# Changing a nanobody against a head decoration protein

The target, a head decoration protein from Pseudomonadota: MAVKIEGIHAGEFLLSEGNGGISRETLRIPAGEALPAGQLLKEADGLFVPYPPPVEEPKAATKSAKPAAGSFALLVAPLRASGEERSGVAVVRLAEVAGGLLSVPDDAAAALAVQMVIIR

The starting nanobody, numbered sequentially like the target: QVQLVESGGGLVQAGASLRLSCAASGSTSSPYGNAMGWYRQAPGKQRELVAAIYSVGDYTNYADSVKGRFTISRDRAKNMVYLQMNSLKPEDTAVYYCNFLLLRPFGDETSWGQGTQVTVSS

Predicted structure:
Amino acid sequence: MAVKIEGIHAGEFLLSEGNGGISRETLRIPAGEALPAGQLLKEADGLFVPYPPPVEEPKAATKSAKPAAGSFALLVAPLRASGEERSGVAVVRLAEVAGGLLSVPDDAAAALAVQMVIIR
Amino acid sequence: QVQLVESGGGLVQAGASLRLSCAASGSTSSPYGNAMGWYRQAPGKQRELVAAIYSVGDYTNYADSVKGRFTISRDRAKNMVYLQMNSLKPEDTAVYYCNFLLLRPFGDETSWGQGTQVTVSS
């Protein structure tokens, strides 16, 4: 038995945004698995990675105790899996988004509020 | 660096109006523009976004709790943002913070004002 699960369509979560594309940015996204529309991303060293991380965080590479001013983003269209770095368009500011279509933890929601993104 | 100076807070009765102002100065230019907003923090609560406005378009957004009562506007030539607060309720009591967002492709730069107290008595 197989269940075909279809994610949300590109931009479906986006309720309002600024004119002229000011709410969106083209982001650098590392190689990895396919990502659905609405995937929450967090900035790390100039790249935007899935958040929360898809694996547990035992790695020493994420051990910095220094708080980084974290920028969050919401992927507009799905990205295919790739062995190489990808580009993805994401919502990063000045927008209203449908929380019922997204998975956004409270810490990220608070950060998105600072980016002037309202989750409804 | 952006410096923000808020004004217009005070003590008023429920149903009254106040107008908050915030002046931004310093390094306010970006090829991508900027945004300004108002946040508030009531005692024992988290700071919340009240309203935001983009520098070169008509985009605004509002928290549900203030829609229809509060209006954000700005004077782009003076780098001023205003919050007209009508039909004030005791629940609107909070410190109101002005926020400036300098837009950048890989992470916006955020600046905060010192805050101005708004107290609404019943």
């Amino acid at each position: 038995m197989a269940v075909k699960i279809e994610g949300i369509h590109a931009g479906e979560f986006l309720l309002s945004e600024g004119n002229g594309g000011i709410s969106r940015e083209t982001l650098r996204i590392p190689a990895g698995e396919a990502l659905p529309a609405g995937q929450l991303l967090k900035e790390a060293d100039g790249l935007f990675v899935p958040y929360p991380p898809p694996v547990e965080e035992p790695k020493a590479a994420t051990k910095s105790a220094k708080p980084a001013a974290g920028s969050f983003a919401l992927l507009v269209a799905p990205l295919r899996a790739s062995g190489e770095e990808r580009s993805g368009v994401a919502v990063v500011r000045l927008a209203e988004v449908a929380g019922g279509l997204l998975s956004v933890p409270d810490d990220a929601a608070a950060a998105l509020a600072v980016q002037m993104v309202i989750i409804r | 660096q952006v410096q923000l100076v808020e004004s217009g807070g005070g003590l008023v009765q429920a149903g009254a109006s106040l107008r908050l102002s915030c002046a931004a100065s310093g390094s306010t230019s970006s090829p991508y523009g900027n945004a300004m907003g108002w946040y508030r923090q009531a005692p024992g609560k988290q700071r919340e976004l009240v309203a935001a406005i983009y520098s070169v378009g008509d985009y605004t957004n509002y928290a549900d709790s203030v829609k229809g009562r509060f209006t954000i506007s700005r004077d782009r030539a003076k780098n001023m943002v205003y919050l007209q607060m009508n039909s004030l309720k005791p629940e609107d009591t909070a410190v109101y913070y002005c926020n400036f967002l300098l837009l950048r492709p890989f992470g916006d730069e955020t600046s905060w004002g010192q805050g101005t107290q708004v107290t609404v008595s019943s």

All structures and effects on binding described here were predicted by computation, and none was measured in a laboratory.

## Round 1: G37I + N61R

The starting nanobody was the first parent, meaning the best design so far. Its G37 in CDR1 grazed target M116, while N61 in CDR2 lay against target E96 and I118 and hydrogen-bonded to the M116 backbone.

The pair was predicted to weaken binding greatly, and no reliable complex emerged. Both replacements add bulk, so crowding at either site could have been responsible.

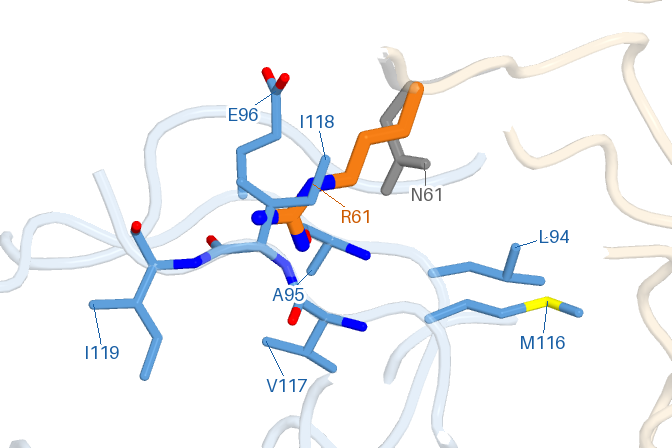
N61R overlaid on the parent's pose near target E96, M116 and I118, with the old side chain gray, the new one orange and target residues blue. Throughout, dashed lines are the polar contacts of just the one model drawn; only those that persist from model to model count as bonds in the text.

## Round 2: A52P + F106N

Binder A52 in CDR2 rested on target M116. F106 in CDR3 had no consistent contact.

The modelled interface improved, and this design became the parent. P52 stayed on M116, and N106 remained uninvolved. Binder N61 exchanged its M116 backbone bond and E96 packing for hydrogen bonds to target E96 and R120, while binder N99 came against M116. Proline may have stiffened CDR2 in a useful shape, though neither change was tested alone.

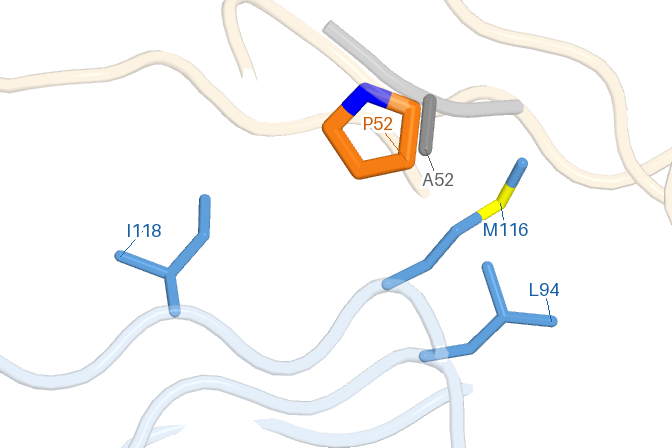
A52P beside target L94, M116 and I118.

## Round 3: G37R + P105T

Binder G37 made only glancing contact with target M116, as did P105 in CDR3 with target E25.

Predicted affinity fell sharply, leaving no dependable pose. Arginine would bring a long, charged side chain next to a hydrophobic residue, and losing proline might loosen CDR3.

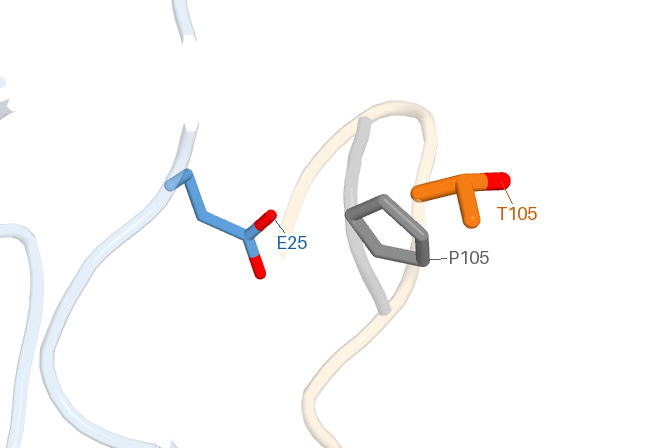
P105T overlaid on the parent's pose near target E25.

## Round 4: S30G + D58S

Neither S30 in the binder's CDR1 nor D58 in its CDR2 touched the target consistently.

The changes were predicted to be strongly deleterious, and the nanobody could not be placed with confidence. The contacts did not explain this, although residues outside an interface can help shape the loops within it.

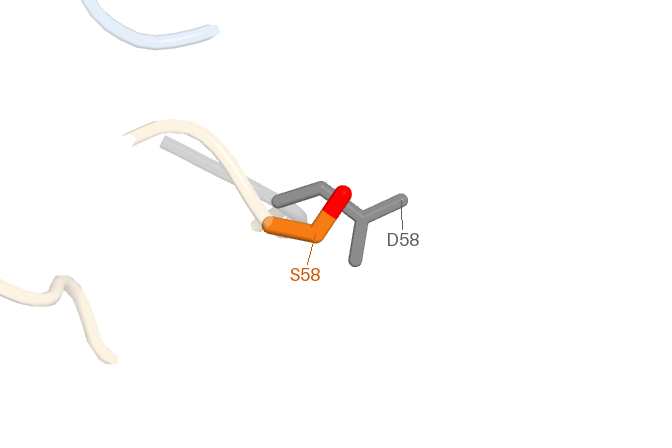
D58S overlaid on the parent's pose, with no target residue close enough to draw.

## Round 5: Y59V + R104W

Binder Y59 in CDR2 covered target S16, E17, G18 and L94, hydrogen-bonding to S16 and the E96 backbone. R104 in CDR3 used its own backbone to bond with target R93.

The modelled interface deteriorated badly. W104 preserved the backbone bond, but V59 had no lasting contact, and binder N61 lost its hydrogen bonds to target E96 and R120. Valine was probably too short to span the surface that the aromatic ring had covered.

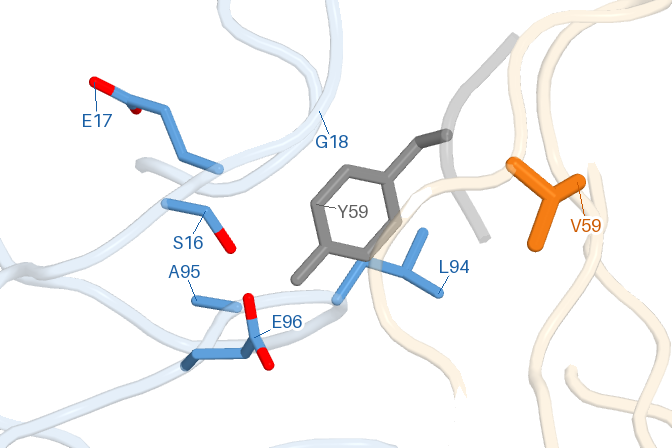
Y59V with target S16, E17, G18, L94 and E96.

## Round 6: N61D + L103D

Binder N61 hydrogen-bonded to target E96 and R120 and leaned on I118. L103 in CDR3 lay against target R93.

A large loss of binding was predicted, with no credible pose. Aspartate can pair with arginine, but at position 61 it would also face the negative E96. At 103 it would remove a hydrophobic surface. Either cost may have mattered.

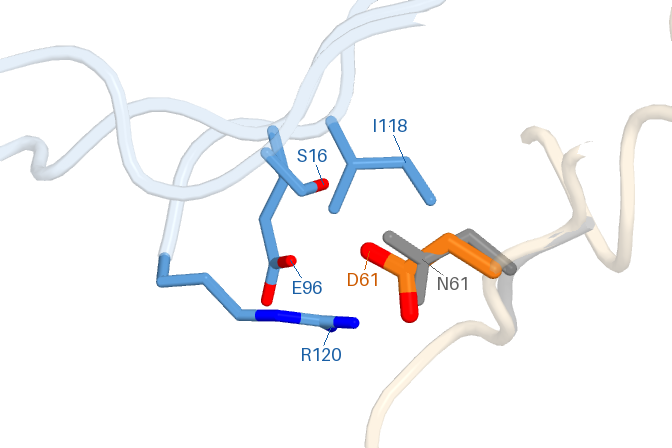
N61D overlaid on the parent's pose among target S16, E96, I118 and R120.

## Round 7: M36F + G37F

These neighbouring CDR1 residues of the binder each brushed target M116.

Predicted affinity dropped steeply, and no well-defined complex formed in the model. Adjacent rings may have been too much to accommodate. Light contact need not mean spare room, since glycine can be useful precisely because it has no side chain.

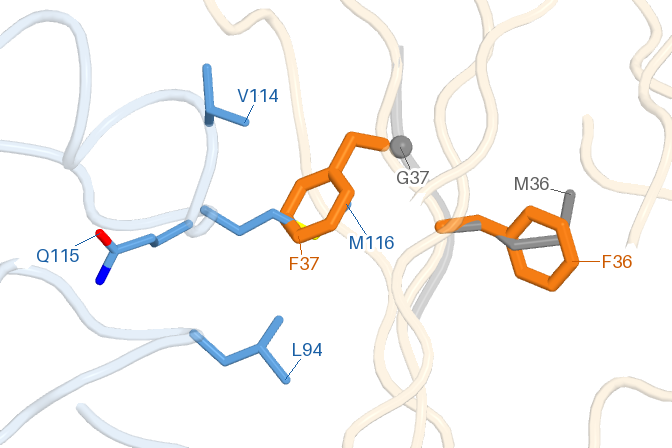
M36F + G37F overlaid on the parent's pose near target L94, V114, Q115 and M116.

## Round 8: G37Y + Y54F

Binder G37 sat at the edge of target M116, and Y54 in CDR2 rested against target I22 and L94.

This combination was predicted to weaken binding severely and gave no trustworthy pose. Y54F removes only a hydroxyl, whereas G37Y introduces a whole ring. Given the earlier results at 37, crowding there seemed the likelier cause.

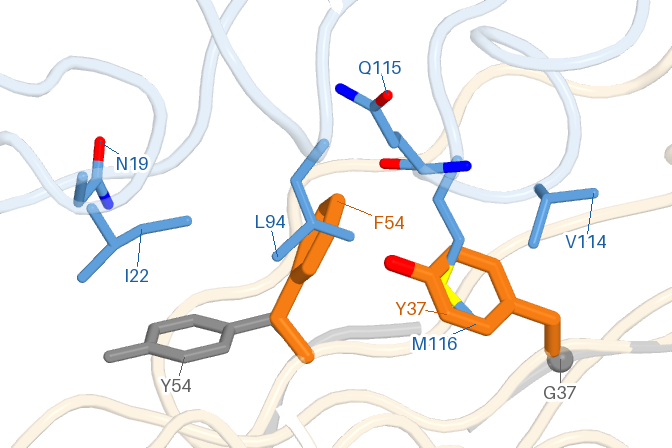
G37Y + Y54F overlaid on the parent's pose near target I22, L94 and M116.

## Round 9: Y54M + Y59W

Binder Y54 contacted target I22 and L94. Y59 spread over target S16 to G18 and L94, with hydrogen bonds to S16 and the E96 backbone.

Predicted affinity rose, making this the new parent, with P52 and N106 retained. M54 lay along target G18, N19 and I22. W59 kept the S16 bond, gave up the E96 bond and covered E17, G18, L94 and A95.

Elsewhere, binder Q46 bonded to the target A65 backbone and P52 reached target I118, while some contacts with target M116 and R93 disappeared. A broad indole beside a flexible methionine plausibly fitted this surface better, but their contributions could not be separated.

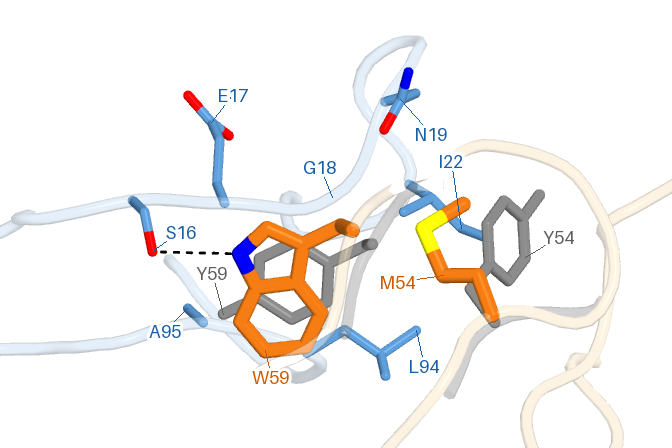
Y54M + Y59W against target S16 to N19, I22, L94 and A95.

## Round 10: L101M + L103P

In the binder's CDR3, L101 sat on target M116, and L103 touched target I22 and R93.

The changes were predicted to be highly deleterious, and the binding position became uncertain. Proline may have bent the loop away from its contacts, or methionine may have fitted less snugly than leucine.

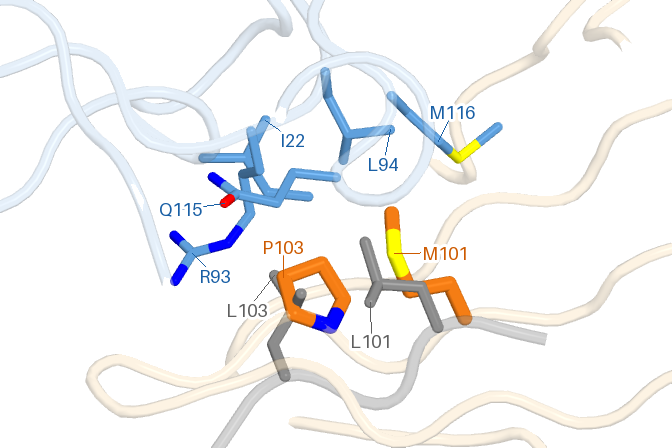
L101M + L103P overlaid on the parent's pose near target I22, R93 and M116.

## Round 11: W59I + L103M

Binder W59 hydrogen-bonded to target S16 and covered E17, G18, L94 and A95. L103 lay against target I22 and R93.

The modelled interface deteriorated markedly. M103 kept leucine's partners and added L94, but I59 lost steady contact with the target. As with valine, hydrophobicity alone apparently could not replace an aromatic side chain's reach and hydrogen bond.

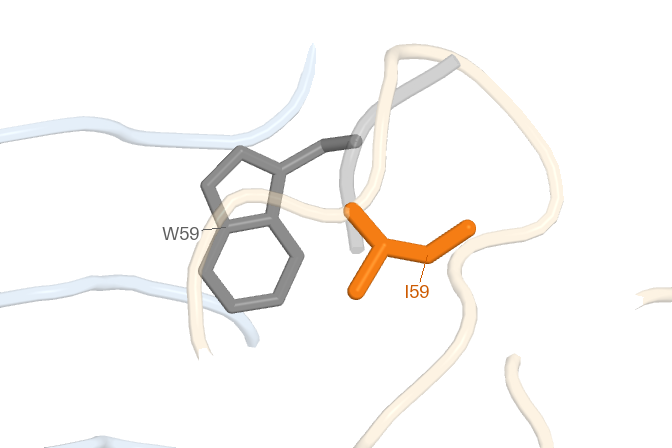
W59I with the parent overlaid on the new pose and no target residue close enough to draw.

## Round 12: G37H + P52I

Binder G37 skimmed target M116, while P52 nestled against M116 and I118.

Binding was predicted to weaken drastically, with no convincing pose. Histidine again added bulk at 37. Isoleucine at 52 matches the hydrophobic surroundings but may have been too large for a site that had accepted alanine and proline.

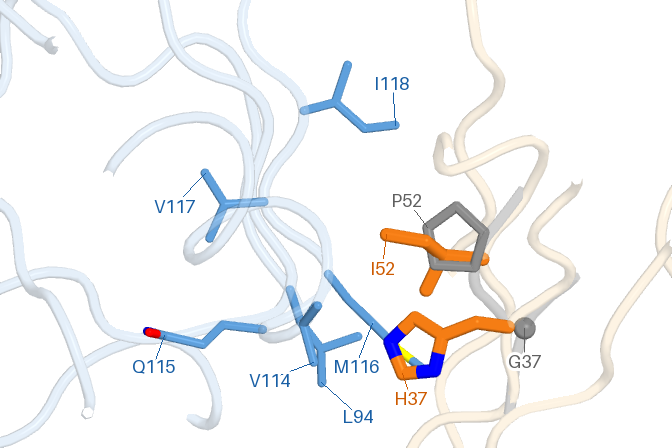
G37H + P52I overlaid on the parent's pose near target L94, M116 and I118.

## Round 13: A35Y + D108Y

The binder's A35 in CDR1 touched target L94, and its D108 in CDR3 formed a salt bridge with target R93.

Predicted affinity fell a long way, and the model settled on no reliable arrangement. Tyrosine cannot supply the charge for that salt bridge, and a ring at 35 might have collided with L94.

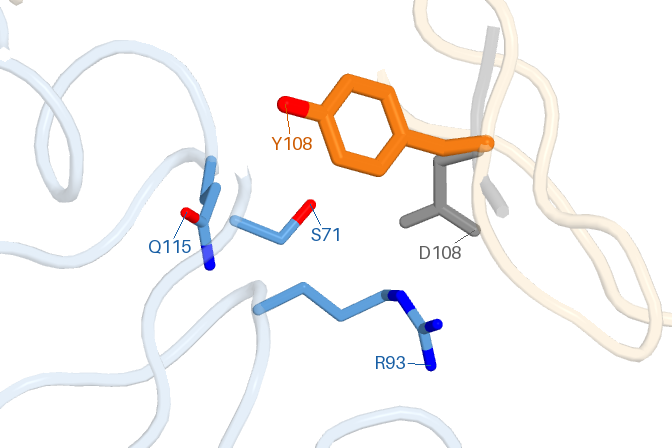
D108Y overlaid on the parent's pose near target S71, R93 and Q115.

## Round 14: Y32M + L101F

Binder Y32 in CDR1 only grazed target I22. L101 rested on target M116.

The pair was predicted to be strongly deleterious. M32 stayed peripheral, and F101 contacted target R93, L94, Q115 and M116. Binder A35 shifted from L94 to M116, and Q46 lost its hold on target A65. The larger ring may have nudged the nanobody out of place, or Y32 may have supported CDR1. Wider contact at one position did not ensure a better modelled interface.

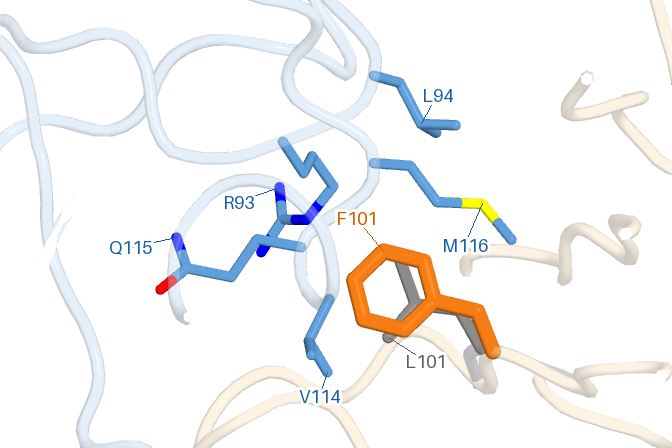
L101F among target R93, L94, Q115 and M116.

## Round 15: G57Q + W59D

Binder G57 in CDR2 lightly touched target N19. W59 covered the target's E17, G18, L94 and A95 and bonded to S16.

A severe drop in affinity was predicted, and no pose was dependable. Aspartate would remove the ring and put negative charge near target E17 and E96. Replacing glycine might also have strained the loop.

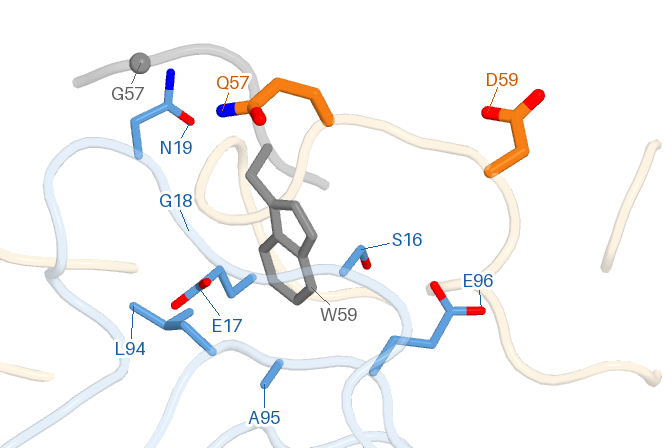
G57Q + W59D overlaid on the parent's pose near target S16 to N19, L94 and E96.

## Round 16: Y32G + G57S

Both binder residues were marginal to the interface, Y32 near target I22 and G57 near target N19.

The modelled interface deteriorated greatly. The replacements kept those faint contacts, while binder M54 lost target N19 and gained L94. Such small shifts did not account for the result. An effect on loop shape was possible, as glycine permits backbone angles that other residues resist.

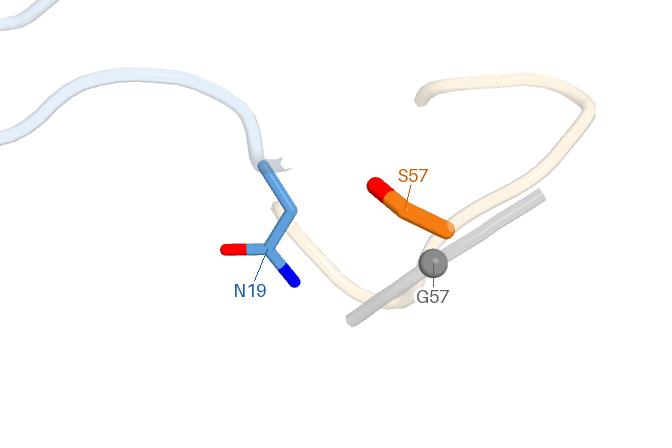
G57S beside target N19.

## Round 17: W59Q + N61D

Binder W59 spanned target E17, G18, L94 and A95 and bonded to S16. N61 hydrogen-bonded to target E96 and R120 and lay against E96 and I118.

These changes were predicted to weaken binding substantially. Q59 hydrogen-bonded to target E17 and N19 but left L94 and A95. D61 formed a salt bridge with R120 while sitting close to the like-charged E96. The new polar contacts probably did not repay the lost ring packing and the repulsion.

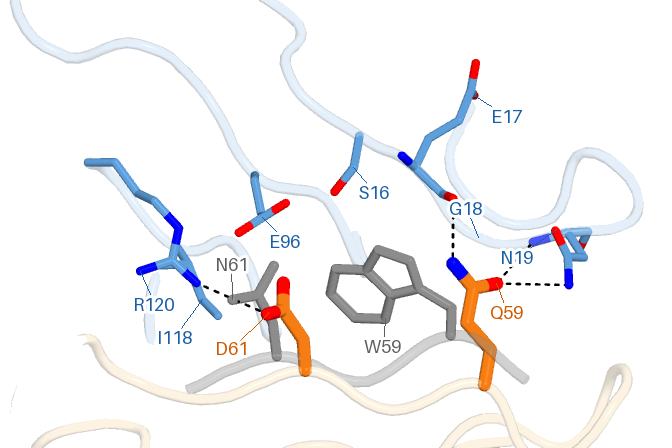
W59Q + N61D with target S16 to N19, E96, I118 and R120.

## Round 18: P52L + G57Y

Binder P52 fitted against target M116 and I118, and G57 brushed target N19.

Predicted affinity fell heavily, with no reliable complex. Leucine may have overfilled position 52, as suspected for isoleucine, or tyrosine may have disturbed the loop at 57.

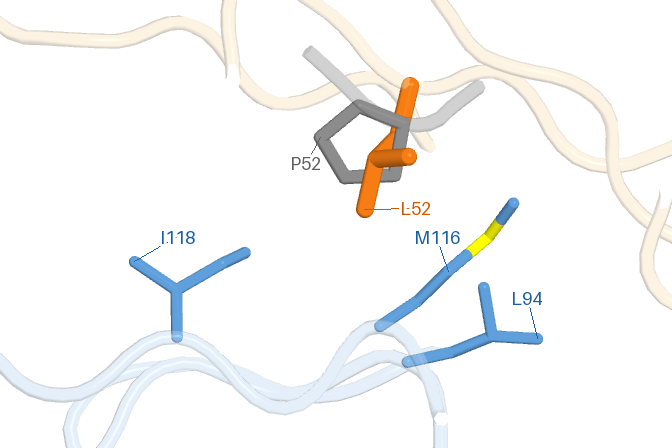
P52L overlaid on the parent's pose near target L94, M116 and I118.

## The best design and what the target wants

The best design came from round 9 and carried A52P + Y54M + Y59W + F106N. It was predicted to bind far better than the start, with moderate confidence in the modelled interface.

Its sequence: QVQLVESGGGLVQAGASLRLSCAASGSTSSPYGNAMGWYRQAPGKQRELVAPIMSVGDWTNYADSVKGRFTISRDRAKNMVYLQMNSLKPEDTAVYYCNFLLLRPNGDETSWGQGTQVTVSS

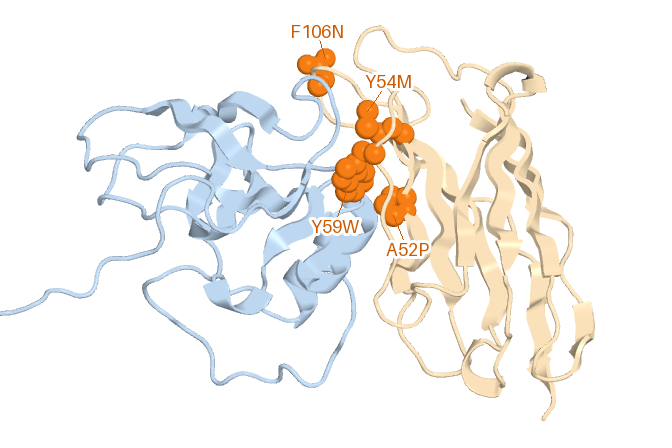
The final complex, with the target pale blue, the binder pale orange and side chains that differ from the start as orange spheres.

The predictions favored a close hydrophobic fit around target A113, V114, M116 and I118, supplied by binder Y39, L49, P52, L101 and W112, with Y39 also bonding to the target backbone. They favored compact residues at binder positions 35 and 52 and leucine at 101 and 103.

Across target S16 to G18, L94 and A95, the preferred residue at binder position 59 was a large aromatic able to hydrogen-bond, with flexible M54 alongside reaching target N19 and I22. Neutral N61 suited the space between the opposite charges of target E96 and R120. Acidic binder residues D64 and D108 paired with target R120 and R93, respectively.

The predictions argued against bulk at binder position 37, larger side chains at 52, nonaromatic residues at 59, charge at 61 and replacing G57 or Y32. Because every change was tested with a partner, these preferences remain inferences, best supported at 37 and 59, where varied replacements pointed the same way.